Engineer: A phenylalanine flanked by two aspartates marks this site on the target, a response regulatory domain-containing protein from Cytophagales. We start with a 75-residue minibinder.

Target: MADTKTILIAEDSSVILNLTKKILELQNYKIVTAKNGREVLNQVEKQKIDAILMDLNIPIKNGMDCTREIRNHENKEIAGVPIIAVTGNANNYTMEEFKEAGINAYLPKPLDFDMLVQTVKQYVS

Starting binder: NPPLPDAEIRRLSDEHEARLTVAERMAREGDPGSPAEAAALVRLAVVILDGLSSGDERLLRRAIRLITRLVRIIQ

The two are predicted to dock like this:
Amino acid sequence: MADTKTILIAEDSSVILNLTKKILELQNYKIVTAKNGREVLNQVEKQKIDAILMDLNIPIKNGMDCTREIRNHENKEIAGVPIIAVTGNANNYTMEEFKEAGINAYLPKPLDFDMLVQTVKQYVS
Amino acid sequence: NPPLPDAEIRRLSDEHEARLTVAERMAREGDPGSPAEAAALVRLAVVILDGLSSGDERLLRRAIRLITRLVRIIQ
């Protein structure tokens, strides 16, 4: 039986979303996408997500608020999902703020896609 | 449909590698202030990714490094 891991990509840039999706599909992941925070929350309810790449500056509900809501979910599998933050300005956040919100790792923008692949592999292995 | 002959598989792989080599050269020597050139190279990178299989790990890593460089131009 195939044990395919599902990665949710939360990114509102169509170019970055498409590139990230194609790269991770070549790593044999199933990809689910979201362009805003409401879509993130809908997707974690709808299906099992093995890790989230969360752009912190997505519209409607930003990535920090989405993370907090996920961590407060009554379903422990949803609440415990690995979350990798993507941020263009890590100086807006302390490491304590990331930890308090429940962020497991972060990747700075502009994305290093080699580091992205390595980090995803670390959290879904 | 029968699987492709080994010679055809090698020919297609050589073509993908050649395209990747050209794209890497263009990205290295390109004009970082030209959004049109960056967009064209991203489209080429997408085509290269579509031609790879998960078993082409060395070419995939080269493509990923190229895409990282291109994204820095457009981000």

Analyst: Every structure and outcome here comes from computation, not from an assay. Each mutant is compared with the parent sequence, meaning the best design so far.

Engineer: Does editing binder Leu60 to Ile make a weaker or stronger partner?

Analyst: Weaker, by prediction. This third-helix edit alters only side-chain branching, but neither design docks convincingly, so contacts cannot explain it.

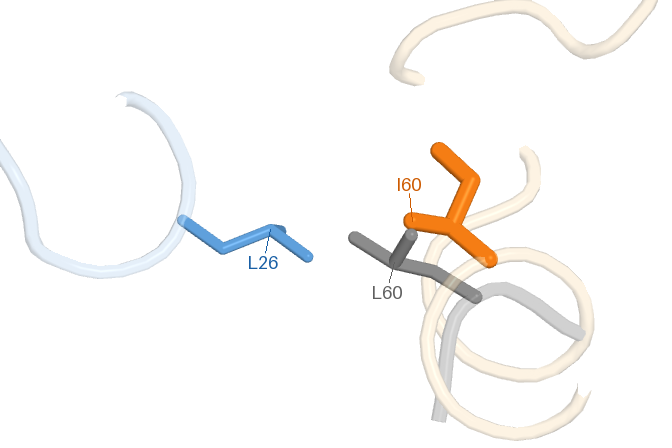
Leu60 to Ile, overlaid near target Leu26, with the old side chain gray, the new one orange and target residues blue. Throughout, dashed lines are the polar contacts of just the one model drawn; the description keeps to bonds found in a majority of the models.

Engineer: Would you expect Leu49 to Met to destabilise the complex?

Analyst: Yes, it is likely destabilised. Methionine is more flexible at this second-helix position, but the binder's placement remains too uncertain to give a reason.

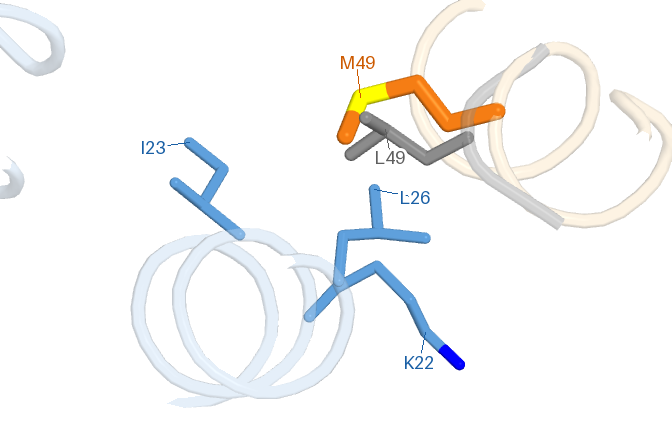
Leu49 to Met, with target Lys22, Ile23 and Leu26.

Engineer: How does Ile64 to Arg change binding?

Analyst: It greatly boosts predicted binding, and this mutant becomes the parent sequence. The previously unsettled binder now has a defined position. From the third helix, Arg64 packs against target Ile23, Phe113 and Val117 and forms a salt bridge with Asp114. Arginine plausibly suits this spot because its hydrocarbon stem covers hydrophobic surface while its positive tip reaches the acid.

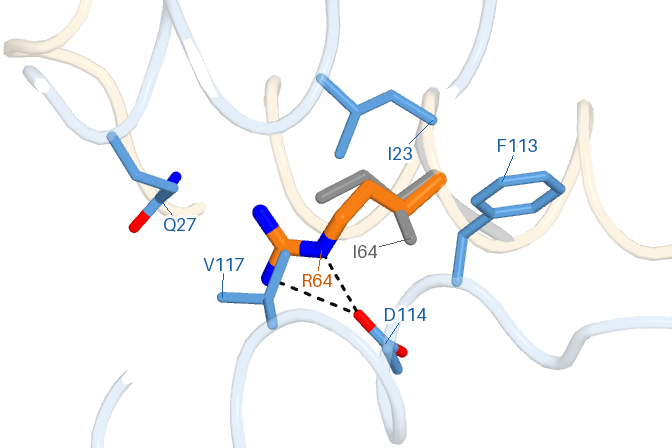
Ile64 to Arg, with target Ile23, Phe113, Asp114 and Val117.

Engineer: Is Leu49 to Phe beneficial, detrimental or neutral?

Analyst: Strongly detrimental in the prediction. Leu49 rests against target Ile23 and Leu26, whereas the mutant has no reliable placement. A rigid ring may fit that surface poorly.

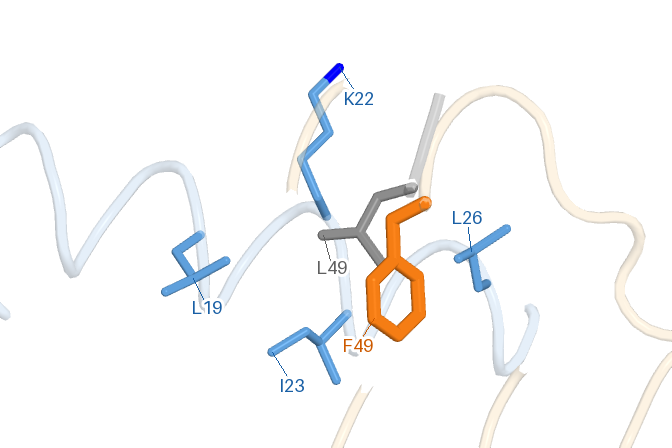
Leu49 to Phe, with target Leu19, Lys22, Ile23 and Leu26.

Engineer: Is the Thr21 to Ile mutant a weaker or stronger partner?

Analyst: Weaker, the model suggests. Neither side chain consistently reaches the target from the first helix. Binder Val42 gains contact with target Leu19, which does not explain the decline.

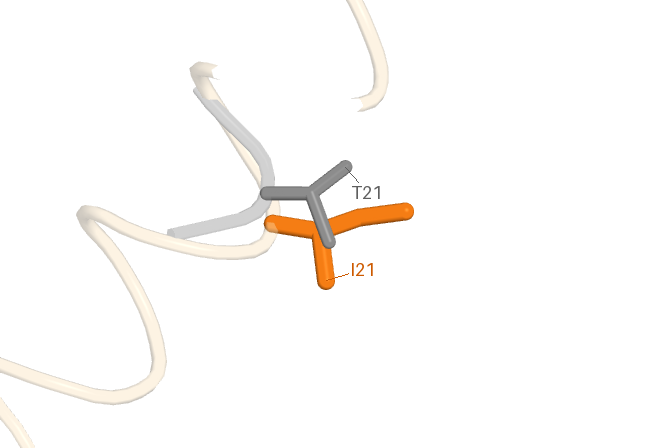
Thr21 to Ile, with no target residue close enough to show.

Engineer: Would Leu49 to Tyr destabilise the complex?

Analyst: Yes, that is the expectation. Tyrosine keeps leucine's contacts with target Ile23 and Leu26 and adds a hydrogen bond to the Ile23 backbone, while binder Arg61 settles against target Asp114. Extra contacts need not mean a better fit. With methionine and phenylalanine also losing, leucine's size and shape seem preferred.

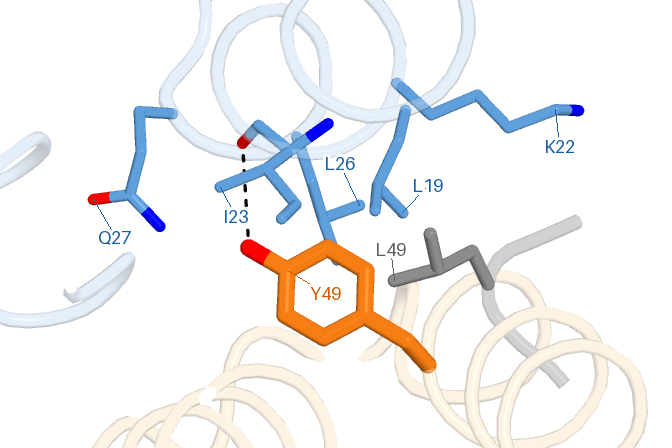
Leu49 to Tyr, with target Lys22, Ile23, Leu26 and Gln27.

Engineer: What does Ser54 to Phe do to binding?

Analyst: It erodes predicted binding. This loop serine hydrogen-bonds to target Asn28, while phenylalanine finds no lasting contact. Binder Val42 gains target Leu19, but Arg64 loses its packing against target Asp114. The bulky ring may shift how the binder sits.

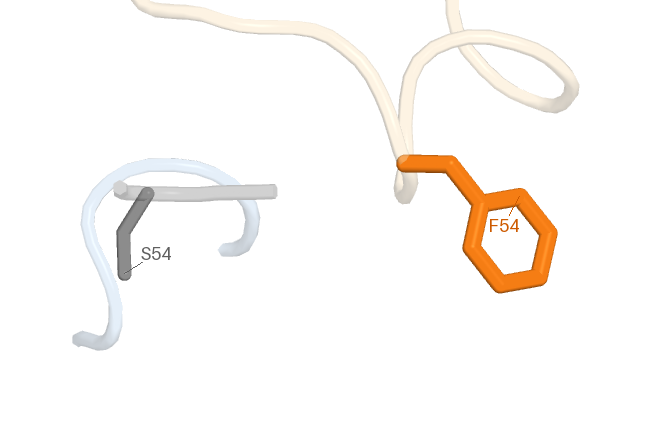
Ser54 to Phe, overlaid, with no target residue close enough to show.

Engineer: Which label fits Arg61 to Asn?

Analyst: Detrimental, by a large computed margin. Arg61, on the third helix, only grazes target Asp114, yet asparagine leaves the docking uncertain. Positive charge near that acid may matter more than the light contact suggests.

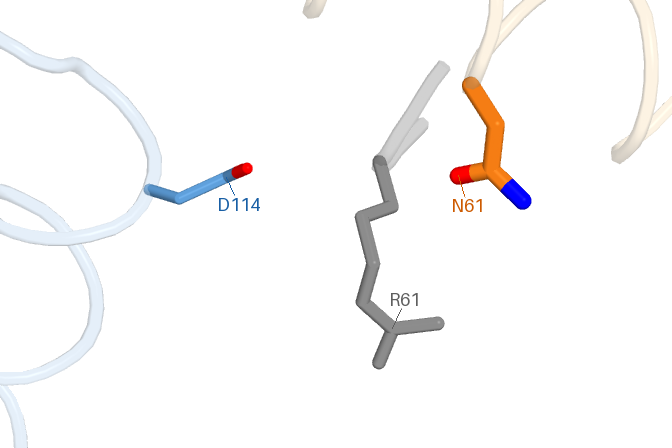
Arg61 to Asn, with target Asp114.

Engineer: Weaker or stronger with Arg64 to Trp?

Analyst: Much weaker, as modelled. Arginine's hold on target Ile23, Phe113, Asp114 and Val117 gives way to no dependable arrangement. Tryptophan offers hydrophobic surface but cannot form the salt bridge, a likely cause.

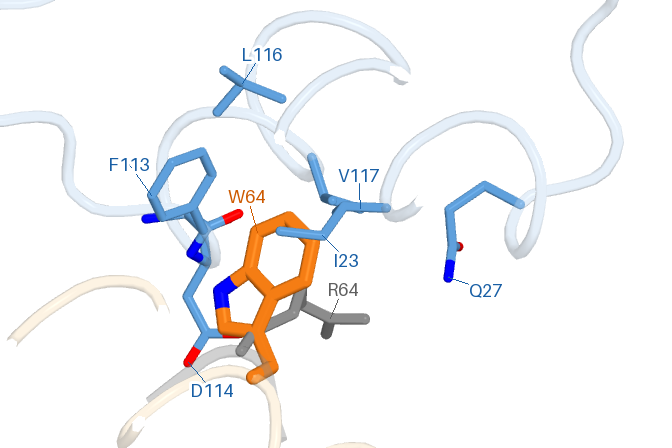
Arg64 to Trp, overlaid on the parent's pose near target Ile23, Phe113, Asp114 and Val117.

Engineer: Do you expect Val71 to Phe to destabilise the complex?

Analyst: Yes, it probably does. On the third helix, valine contacts target Ile16 and Phe113; phenylalanine meets Leu19, Ile23 and Leu111 instead. Binder Val42 and Ile74 gain target Val15, and Leu49 gains Lys22. However, binder Leu60 loses target Leu26, and Arg64 stops packing against Ile23 and Asp114. The larger ring seems to rearrange the interface at Arg64's expense.

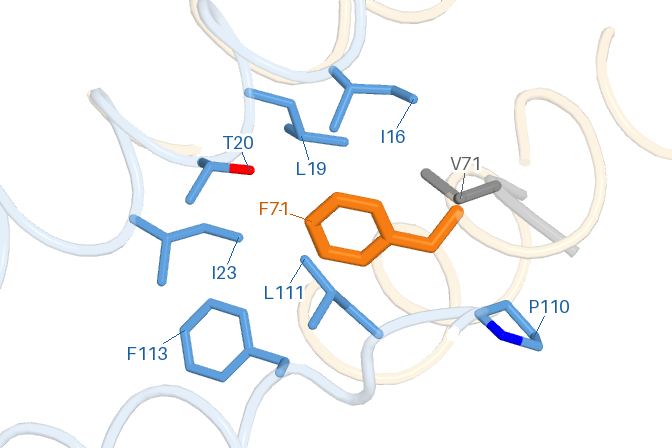
Val71 to Phe, with target Ile16, Leu19, Ile23, Leu111 and Phe113.

Engineer: How does Arg64 to Met affect binding?

Analyst: It sharply erodes predicted binding, leaving no trustworthy pose. Methionine resembles arginine's flexible stem but has no charge for target Asp114. Isoleucine, tryptophan and methionine all fall short here, which points to the charged tip.

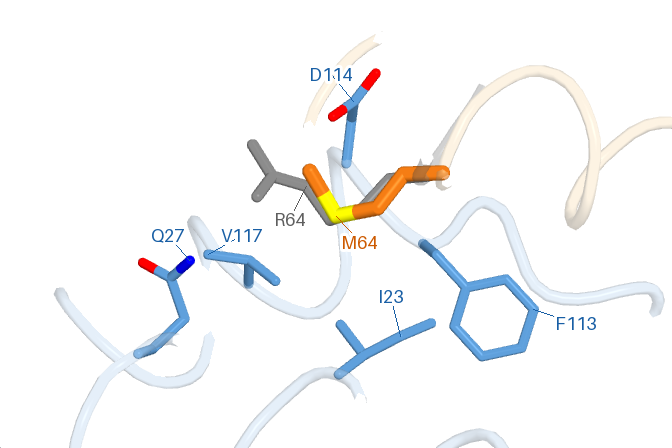
Arg64 to Met, with target Ile23, Phe113, Asp114 and Val117.

Engineer: Beneficial, detrimental or neutral for Leu52 to Arg?

Analyst: Highly detrimental, according to the model. This loop leucine just brushes target Leu26, and with arginine the binder no longer docks clearly. Charge may be unwelcome at this hydrophobic edge, though so faint a contact explains little.

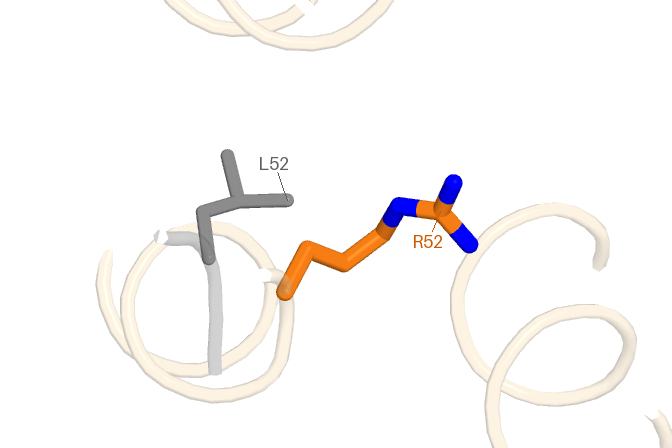
Leu52 to Arg, with no target residue close enough to show.

Engineer: Does Ser54 to Ala give a weaker or stronger partner?

Analyst: Neither, by prediction, so the parent sequence stays. Alanine gives up the hydrogen bond and only skims target Leu26 and Asn28, while binder Val42 gains target Leu19. That bond looks dispensable, making bulk the likelier problem with phenylalanine.

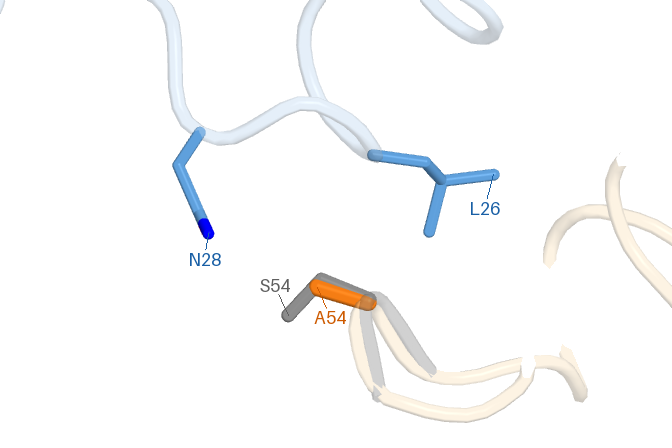
Ser54 to Ala, with target Leu26 and Asn28.

Engineer: Would you expect Arg10 to Ile to destabilise the complex?

Analyst: No, it is likely stabilised, and the edit joins Arg64 in the parent sequence. Neither residue at this first-helix position keeps contact with the target. An effect on the binder's own fold is possible, but the contacts give no answer.

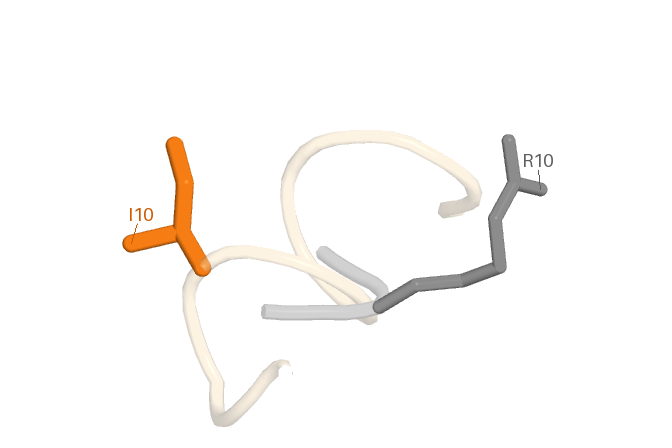
Arg10 to Ile, overlaid, with no target residue close enough to show.

Engineer: What happens to binding with Glu57 to Pro?

Analyst: Predicted binding falls steeply. Glu57 lightly meets target Gln27, and the mutant has no clear placement. Proline restricts the backbone and may disturb the start of the third helix.

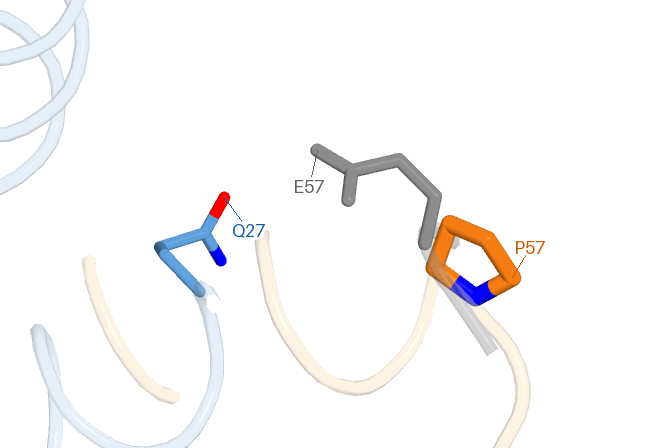
Glu57 to Pro, with target Gln27.

Engineer: Which label would you give His16 to Phe?

Analyst: Strongly beneficial in the prediction, and it enters the parent sequence. Neither ring, on the first helix, holds a target contact. Elsewhere, binder Ile74 and Gln75 gain target Ile16, and Gln75 also gains Lys109. Binder Ser54 loses its hydrogen bond to target Asn28, and Ile67 loses Leu19. Phenylalanine may alter the binder's internal packing so that its C-terminal end sits better.

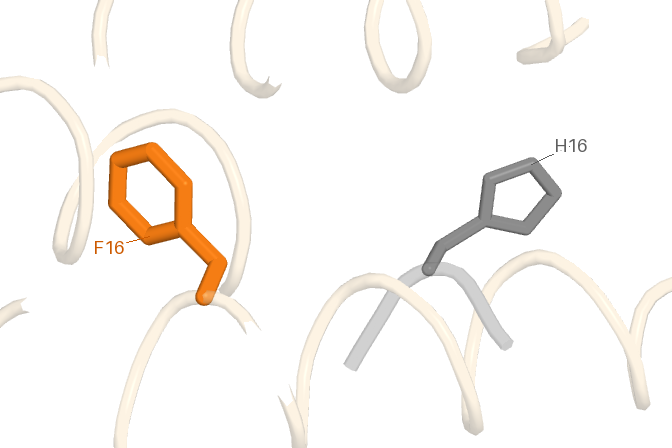
His16 to Phe, overlaid, with no target residue close enough to show.

Engineer: Is the Ile67 to Met mutant weaker or stronger?

Analyst: Apparently neither, as computed, so isoleucine stays. Both side chains reach from the third helix to target Ile23 and Phe113, suggesting that either hydrophobic shape serves.

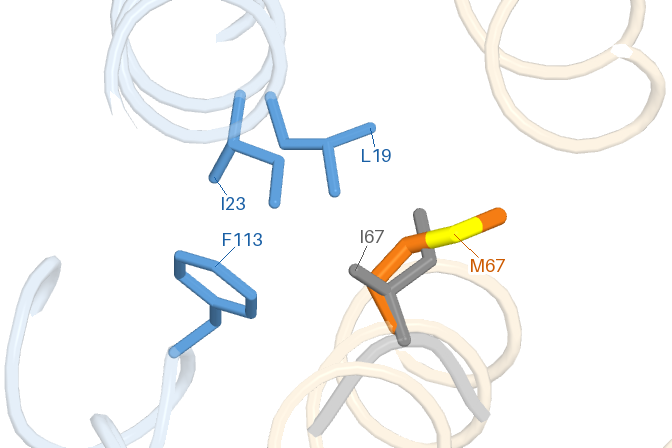
Ile67 to Met, with target Leu19, Ile23 and Phe113.

Engineer: Would Val46 to Asp destabilise the complex?

Analyst: No, stability likely stays about the same, and valine is retained. From the second helix, valine leans on target Lys22; aspartate forms a salt bridge with it and a hydrogen bond to Asn18. The cost of stripping water from these polar groups may cancel the gain.

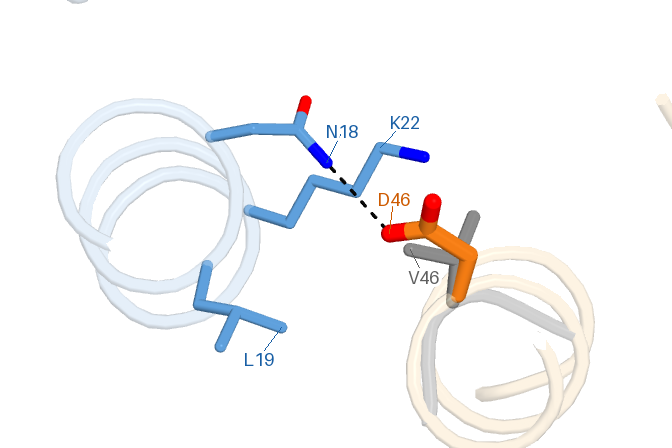
Val46 to Asp, with target Asn18, Leu19 and Lys22.

Engineer: Which design is best overall?

Analyst: The one combining Ile64 to Arg, Arg10 to Ile and His16 to Phe. It is predicted to bind far better than the start, with a confidently modelled interface.

Final binder: NPPLPDAEIIRLSDEFEARLTVAERMAREGDPGSPAEAAALVRLAVVILDGLSSGDERLLRRARRLITRLVRIIQ

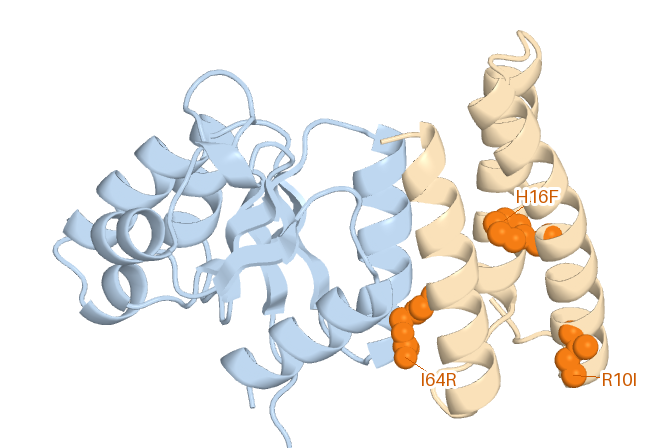
The final complex, with the target pale blue, the binder pale orange and side chains that differ from the start as orange spheres.

Engineer: What does this target want from a binder?

Analyst: The predictions favor hydrophobic cover for target Ile23 and Phe113, with positive charge beside Asp114. Binder Arg64 supplies both. Arg65 also pairs with Asp114, and Arg61 is worth keeping nearby. On the other helix, binder Asp50 pairs with target Lys22.

Around these, the predictions favor moderately sized aliphatic side chains: binder Leu49 against target Lys22 and Ile23, Leu52 and Leu60 against Leu26, isoleucine or methionine at 67, and Val71 against Ile16 and Phe113. Binder Thr68 and Gln75 hydrogen-bond to the target backbone at Phe113 and Leu111, though neither is tested by an edit. Away from the interface, binder Ile10 and Phe16 are preferred.

On the binder, the predictions argue against aromatic rings at 49, 54 and 71, hydrophobic replacements for Arg64, asparagine at 61, arginine at 52 and proline at 57.